How does an antibody grip a surface where nonpolar side chains lie among histidines, charged groups and exposed backbone? That is the problem posed by this site on NirD, the nitrite reductase small subunit from an Acidobacteriota bacterium: covering nonpolar groups is generally favorable, but any polar group buried with them needs a partner.

Target: MRWVRVAAADEVPDGRGRAFSAGDLRIALFRDGDTWHAIDESCPHEGTSLAAGVLHEGRVICPLHAWVFDVRTGQCPRGTHEGVRVYATRCEDGWVEVQTP

Starting antibody Fv: VH: EVQLVESGGGVVQPGRSLRLSCAASGFTVDDYLMHWVRQAPGKGPEWVAVIIQFVSYTHSADSVKGRFTISRDNSFNTLYLQMNSLGPEDTAVYYCAREREPTEDSKSYTGFEFWGQGTLVTVSS VL: QSVLTQPPSVSGAPGQRVTISCTGSSSNIGGGYSVHWYQQLPGRAPKLLIFDNNKRPSGVPDRFSGSKSGTSASLAITGLQTEDEAYYYCQSALSLSFSRVFGGGTKVTVL

Backbone model:
């Protein structure tokens, strides 16, 4: 487990996401006020980038199928659908870091 | 059995407001993409608004943006359309519709599988 | 004007094949968004006839078929029957948006 610097703290607009590389991983990083959430970039169904989705009420809404994923747990509220992985985040010295395996 | 029943239509003067309801049974409205669609006399359907499943996020057509608001009340399993500043161009039959769940091989948004019977709104002086 | 363009009418004799075009752009059909088709009988709500370009809901006869290519789509009705006389609408979505768009409709007349 290691911390990887992925973005400046002001790089991600509030309520939106942006895709970053964290080592060999592609992640979608979302900002919700002073909190950041990192999840897998690829939507499980079609591989669409979740970074292009809308963050609303702690959930990202995919713009292709409107599938909804909780950014804290990675789970779709419809329990039969595959979720996404969630990665720990922290903000240090104006940078957002993501914890990778 | 899935059913959608619209109500609240009527004749109103320009500039007035009206609230439409869509009572749903046989499913939970919060679990689906729910839409309002209108159809002016002699015209094709026009999409009006959507509310996203599991969240209160909404999106409306440019023609009604700022005037119409879609919402739902999960305790009554009911979809609403609040229509403000009505004009003659808003005269139409208004339908609520449930979008089909995508299948494993669906590539994007899918079709509107269930529709209500519609409720007529007439804006006339 | 409709974002998706359909011919205003098509006609055919019983037993014949008719097709209805739905022409869009890179902002909708050409952006990877599926096309859906609805049949509307007079005085009734639209009924989903074809979804996801070419799939039929349960209860829709196999003489209805759909296809999509590039920025356009087509609905075909084979073995045309008198009860097929109705309005038909195509539908898709706008690219990277939650908006949906309908065609202006096509009246199918059975001669």
């Amino acid at each position: 487990m290691r911390w990887v610097r992925v973005a400046a703290a002001d790089e991600v607009p509030d309520g939106r996401g942006r895709a970053f590389s964290a080592g060999d991983l592609r992640i979608a990083l979302f900002r919700d006020g002073d909190t950041w959430h990192a999840i897998d970039e690829s939507c499980p169904h079609e591989g669409t980038s979740l970074a292009a989705g809308v963050l609303h009420e702690g959930r990202v809404i995919c713009p292709l199928h409107a599938w909804v994923f909780d950014v804290r747990t990675g789970q779709c509220p419809r329990g039969t659908h595959e979720g996404v992985r969630v990665y720990a985040t922290r903000c240090e010295d104006g940078w957002v870091e993501v914890q990778t395996p | 059995e899935v059913q959608l029943v619209e109500s609240g239509g009527g004749v109103v003067q320009p500039g007035r407001s009206l609230r439409l309801s869509c009572a749903a049974s046989g499913f939970t409205v919060d679990d689906y993409l729910m839409h309002w669609v209108r159809q002016a006399p002699g015209k094709g359907p026009e999409w009006v608004a959507v509310i996203i499943q599991f969240v209160s996020y909404t999106h409306s057509a440019d023609s009604v943006k700022g005037r119409f608001t879609i919402s739902r009340d999960n305790s009554f399993n009911t979809l609403y359309l609040q229509m403000n500043s009505l004009g003659p161009e808003d005269t139409a039959v208004y339908y609520c519709a449930r979008e089909r769940e995508p299948t494993e091989d669906s590539k994007s948004y899918t079709g509107f599988e269930f529709w209500g019977q519609g409720t007529l709104v007439t804006v006339s002086s | 004007q409709s974002v998706l363009t359909q011919p205003p009418s098509v006609s055919g004799a019983p037993g014949q094949r008719v097709t209805i075009s739905c022409t869009g752009s890179s902002s909708n059909i050409g952006g990877g968004y599926s096309v859906h088709w609805y049949q509307q009988l007079p005085g009734r709500a639209p009924k989903l006839l074809i979804f996801d370009n070419n799939k039929r809901p349960s209860g829709v006869p196999d003489r209805f078929s759909g296809s999509k290519s590039g920025t356009s789509a087509s609905l075909a009705i084979t073995g045309l029957q008198t009860e097929d006389e109705a309005y038909y609408y195509c539908q898709s979505a706008l690219s990277l948006s939650f908006s949906r768009v309908f065609g202006g409709g096509t009246k199918v007349t059975v001669l």

Residues are numbered sequentially along each chain, and antibody residues are marked heavy or light. All structures and outcomes here are computed predictions, so real binding may differ. Each trial mutates the parent, the best design so far.

## Trial 1

Problem: Heavy L33 packs against target A66, heavy E104 makes a backbone hydrogen bond to target H45, and heavy Y109 lies along target P63 to A66. What do heavy L33F, E104S and Y109Q do?

Solution: Predicted binding is far weaker, and no reliable pose emerges. Crowding by the larger heavy F33 is one possibility, but the three effects cannot be separated.

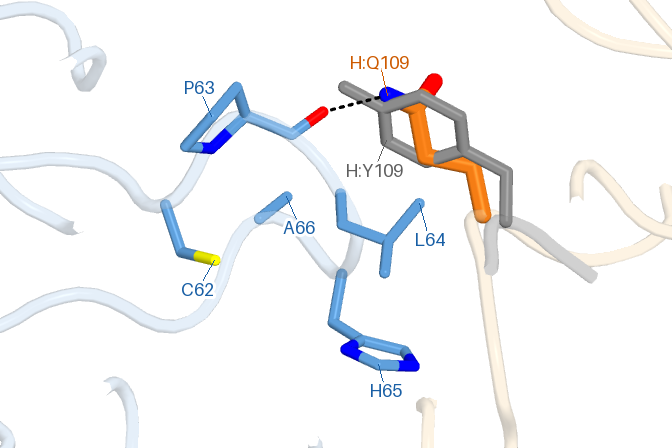
Heavy Y109Q, with the old side chain gray, the new one orange and target C62 to A66 blue. Throughout, dashed lines are the polar contacts of just the one model drawn; the discussion ignores those that don't recur across predictions.

## Trial 2

Problem: In CDR-H3, heavy P102 rests on target H65, and heavy E104 bonds to target H45 through backbone. How do heavy P102H and E104Y fare?

Solution: The prediction is essentially unchanged. Both new rings only graze the target, around W67, and probably bury little surface.

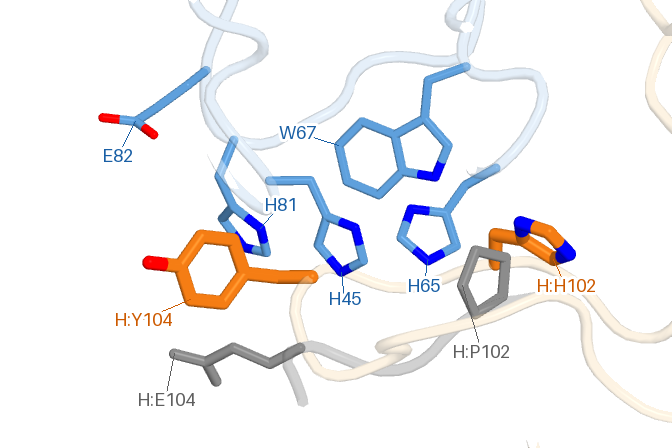
Heavy P102H and E104Y with target H45, H65, W67, H81 and E82.

## Trial 3

Problem: In CDR-H2, heavy Q53 hydrogen-bonds to the target's A66 backbone and touches V68, while heavy V55 contacts target R59 and I61. What follows from heavy Q53R and V55T?

Solution: The design stays about level in the prediction. Heavy R53 loses the hydrogen bond, and heavy T55 meets target I61 and V68. Gains elsewhere, including a salt bridge from heavy D31 to target R78, may compensate.

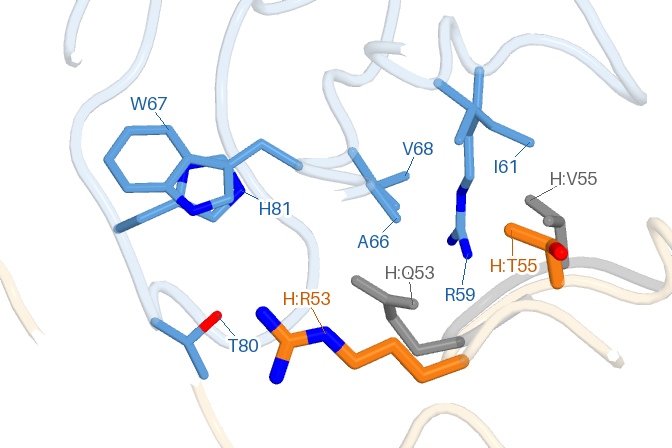
Heavy Q53R and V55T with target R59, I61, A66 and V68.

## Trial 4

Problem: Heavy K107 forms a salt bridge with target E46, heavy S108 bonds to target H65 through backbone, and heavy Y109 covers target L64 to A66. What about heavy K107N, S108Q and Y109M?

Solution: Predicted binding holds steady. Heavy N107 lies against target H45 and heavy M109 against target H65, which heavy Q108 merely brushes. The salt bridge and the tyrosine both appear replaceable.

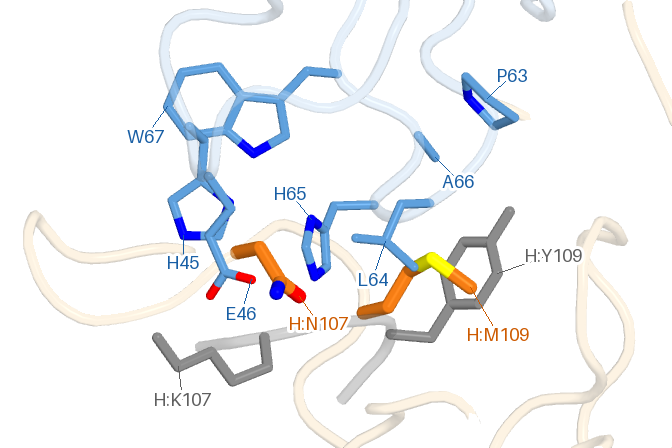
Heavy K107N and Y109M with target H45, E46 and H65.

## Trial 5

Problem: Heavy Y57 sits on target V54, H56 and I61; heavy D105 skims target H45. What is the effect of heavy Y57F and D105M?

Solution: Little changes in the prediction. Heavy F57 keeps the same packing, suggesting that the ring matters more than the hydroxyl. Heavy M105 finds no lasting contact.

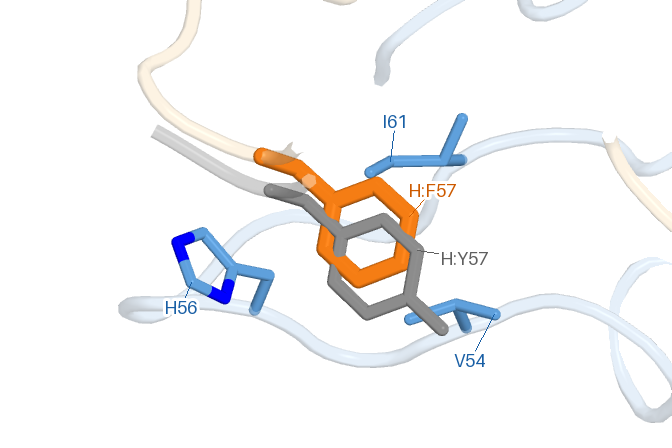
Heavy Y57F with target V54, H56 and I61.

## Trial 6

Problem: Heavy S56 hydrogen-bonds to target H56 and E57, and light F98, in CDR-L3, covers target V54 and I61. How do heavy S56N and light F98R compare?

Solution: The pair comes out behind in the prediction, without a dependable pose. Placing arginine's charge against nonpolar side chains is a plausible cost, though the serine mutation may contribute.

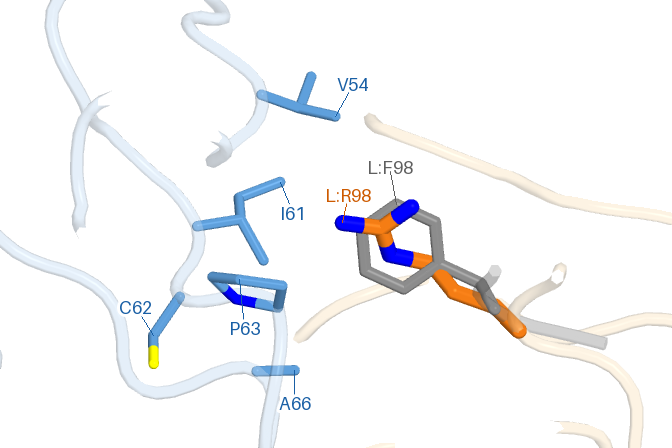
Light F98R with target V54, I61, P63 and A66.

## Trial 7

Problem: Heavy I52 packs against target I61, while heavy D105 hardly reaches target H45. What happens with heavy I52Q and D105L?

Solution: Predicted binding is weaker and the pose uncertain. Since heavy position 105 has already accepted a nonpolar residue, the likelier cause is a polar amide disrupting the contact between two isoleucines.

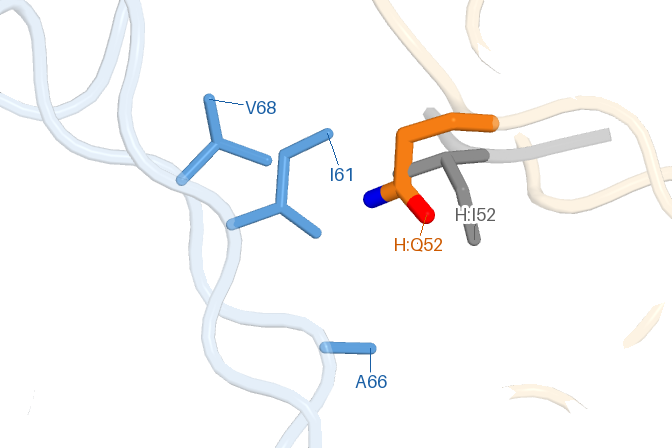
Heavy I52Q with target I61, A66 and V68.

## Trial 8

Problem: Heavy E104 and D105 lie by target H45, and heavy S108 bonds to target H65. Where do heavy E104T, D105H and S108Y leave the design?

Solution: It roughly ties with the parent in the prediction. Heavy Y108 keeps the backbone bond and adds packing against target L64. Heavy T104 and H105 make only glancing contacts, which may explain their tolerance.

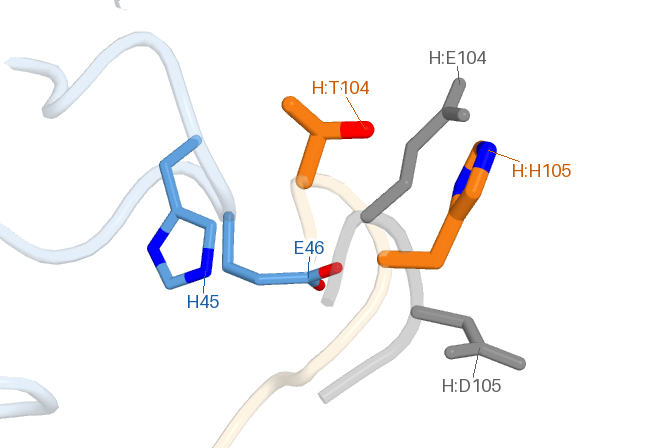
Heavy E104T and D105H with target H45 and E46.

## Trial 9

Problem: Heavy V55 touches target R59 and I61, and heavy S106 makes a backbone hydrogen bond to target H65. What do heavy V55W and S106V bring?

Solution: They give weaker predicted binding, with no trustworthy pose. Tryptophan may be too bulky where valine and threonine fit, or the branched heavy V106 may distort CDR-H3.

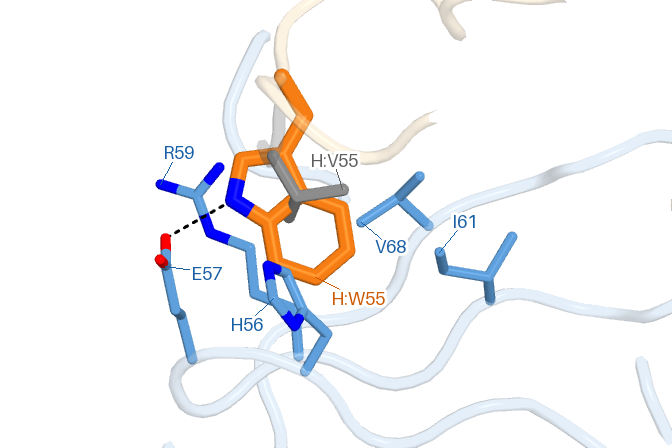
Heavy V55W with target H56, E57, R59 and I61.

## Trial 10

Problem: Heavy Y32, in CDR-H1, grazes target R78, and heavy S108 bonds to target H65. How does the design respond to heavy Y32Q and S108T?

Solution: Predicted binding is about the same. Heavy Q32 stays peripheral, and heavy T108 keeps the bond while touching target L64. Extra packing there again seems to add little.

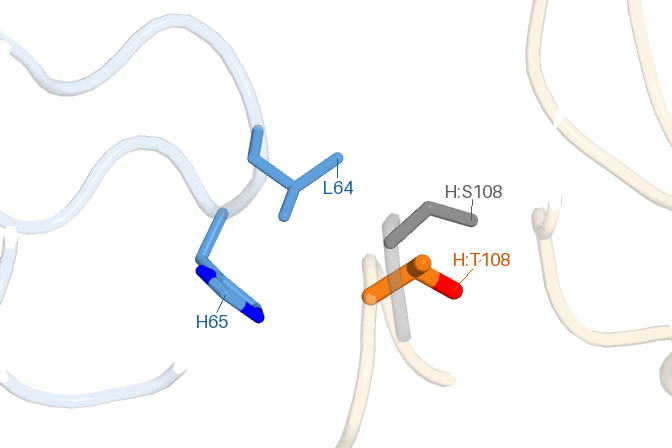
Heavy S108T with target L64 and H65.

## Trial 11

Problem: Heavy Q53 bonds to the target's A66 backbone, heavy F54 packs against target V68, P77 and R78, and heavy K107 pairs with target E46. What results from heavy Q53W, F54Y and K107Y?

Solution: Predicted binding is stronger, and this design replaces the starting one as parent. Heavy W53 keeps the hydrogen bond while packing against target A66 and H81. Heavy Y54 adds a hydrogen bond to target R78, and heavy Y107 trades the salt bridge for a backbone bond to target H65. Rings that both pack and hydrogen-bond plausibly suit this mixed surface, although no single mutation can take the credit.

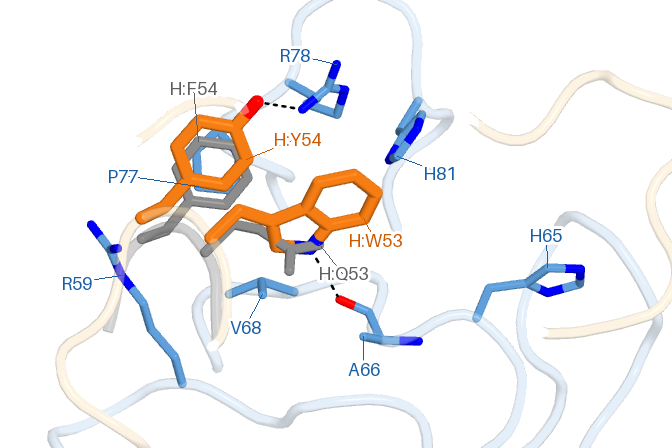
Heavy Q53W and F54Y with target A66, P77, R78 and H81.

## Trial 12

Problem: Heavy W53 now contacts target A66 and H81, and light F98 spans target V54, I61, P63 and A66. How do heavy W53D and light F98L fare?

Solution: The design comes out far behind in the prediction and has no reliable pose. Both mutations remove aromatic surface, and aspartate cannot donate tryptophan's hydrogen bond; either loss could matter.

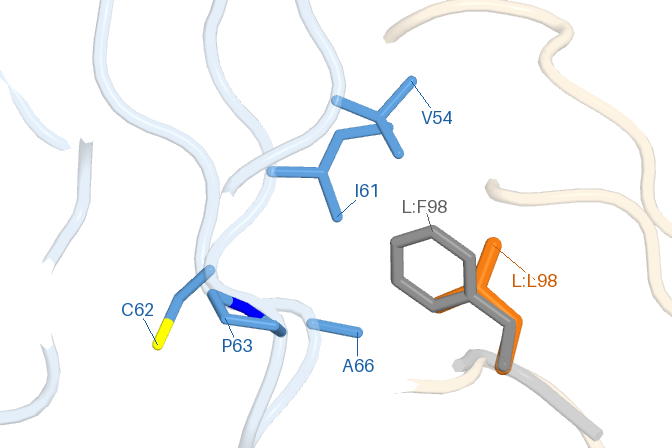
Light F98L with target V54, I61, P63 and A66.

## Trial 13

Problem: Heavy Y109 and light Y33 each bond to the target's P63 backbone and touch its L64. What follows from heavy Y109R and light Y33H?

Solution: The prediction barely moves. Light H33 still touches target L64, while heavy R109 packs against target H65 and forms a salt bridge with E46, perhaps offsetting the lost hydrogen bonds.

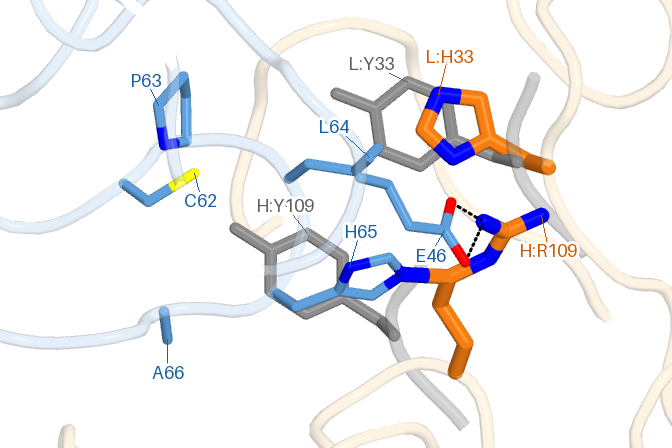
Heavy Y109R and light Y33H with target E46, P63, L64 and H65.

## Trial 14

Problem: Heavy W53 rests on target A66 and H81, and heavy S108 and Y109 both meet target L64. What about heavy W53T, S108H and Y109T?

Solution: Predicted binding is much weaker. Heavy H108 makes a backbone bond to target H65, but both threonines scarcely reach the target, and heavy Y54 loses its bond to target R78. Since heavy Y109 has proved replaceable, losing tryptophan is the stronger suspect.

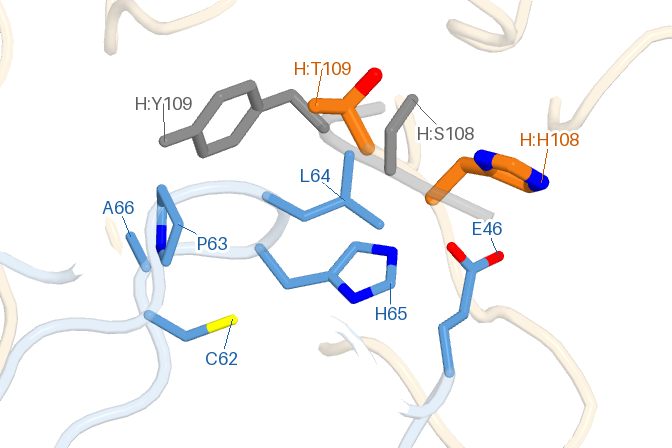
Heavy S108H and Y109T with target P63, L64, H65 and A66.

## Trial 15

Problem: Heavy E104 and Y107 make backbone bonds to target H45 and H65 respectively, and heavy S106 brushes both. What do heavy E104G, S106H and Y107P do?

Solution: They leave predicted binding similar. Heavy P107 packs against both target histidines, while heavy G104 and H106 have no steady contact. This stretch of CDR-H3 seems permissive.

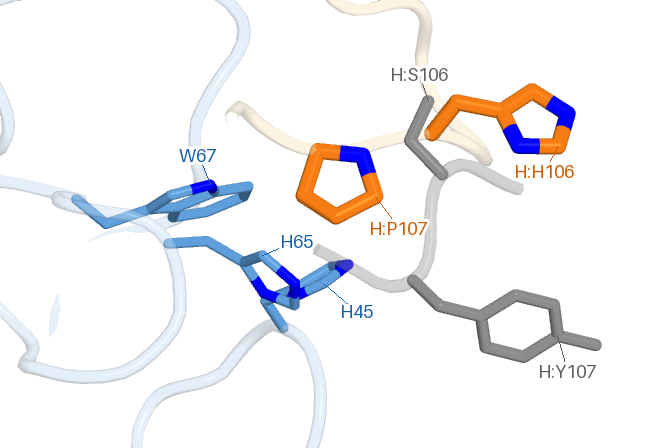
Heavy S106H and Y107P with target H45, H65 and W67, the old binder laid onto the new pose.

## Trial 16

Problem: Heavy P102 just brushes target W67, whereas heavy Y109 packs and hydrogen-bonds along target P63 to A66. What is the effect of heavy P102E and Y109P?

Solution: The pair comes out ahead in the prediction and is carried forward. Heavy E102 hydrogen-bonds to target W67 and H81, whose ring NH groups suit a carboxylate. Heavy P109 retains little contact but might stiffen the loop, so either mutation could contribute.

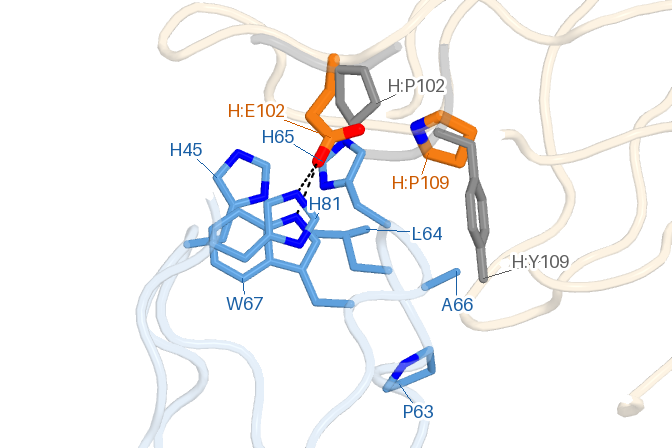
Heavy P102E and Y109P with target L64, H65, W67 and H81.

## Trial 17

Problem: Heavy D31 and S108 make backbone hydrogen bonds to target R78 and H65 respectively. What happens with heavy D31V and S108G?

Solution: Predicted binding is stronger, and both mutations are kept. Both bonds persist, heavy Y107 gains packing against target L64, and heavy Y54 loses its backbone bond to target R59. Glycine may let the loop settle, but the contacts do not clearly explain the gain.

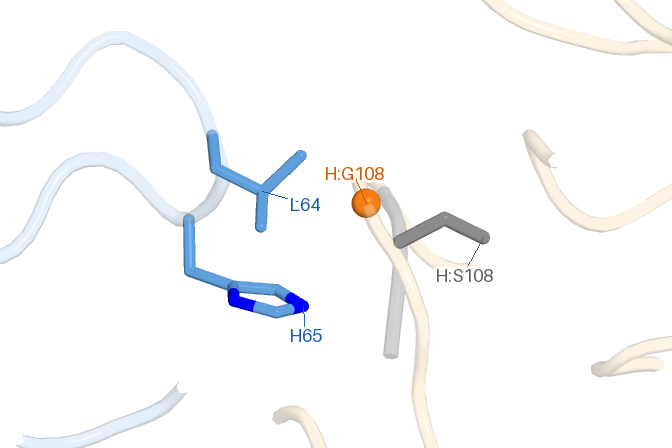
Heavy S108G with target L64 and H65.

## What this target wants

The best design comes from trial 17 and carries heavy D31V, Q53W, F54Y, P102E, K107Y, S108G and Y109P. Its predicted binding is far stronger than the starting design's, with moderate confidence in the interface.

Final design: VH: EVQLVESGGGVVQPGRSLRLSCAASGFTVDVYLMHWVRQAPGKGPEWVAVIIWYVSYTHSADSVKGRFTISRDNSFNTLYLQMNSLGPEDTAVYYCAREREETEDSYGPTGFEFWGQGTLVTVSS VL: QSVLTQPPSVSGAPGQRVTISCTGSSSNIGGGYSVHWYQQLPGRAPKLLIFDNNKRPSGVPDRFSGSKSGTSASLAITGLQTEDEAYYYCQSALSLSFSRVFGGGTKVTVL

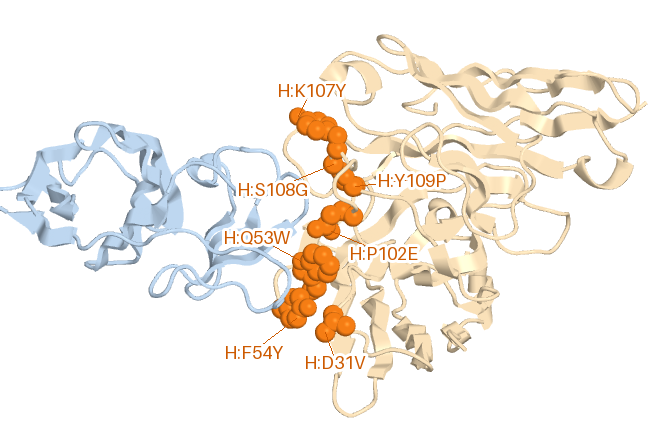
The final complex, with the target pale blue, the binder pale orange and the mutated side chains as orange spheres.

The predictions favor nonpolar cover for the patch around target V54 and I61, supplied by heavy I52, an aromatic ring at heavy 57 and light F98. Around target A66, R78 and H81, they favor rings that also hydrogen-bond, as heavy W53 and Y54 do. In CDR-H3, the favored design has acidic side chains with defined partners: heavy E101 with target R78, and heavy E102 with target W67 and H81. Heavy 104 to 108 accept varied side chains and make many of their contacts through backbone; the best combination ends this stretch with heavy Y107 and G108, followed by P109.

The predictions disfavor designs with polar replacements at heavy 52 or light 98, leucine at light 98, short side chains at heavy 53, or bulky rings at heavy 33 or 55. Each of these appears only alongside other mutations, so the preferences at individual positions remain inferences.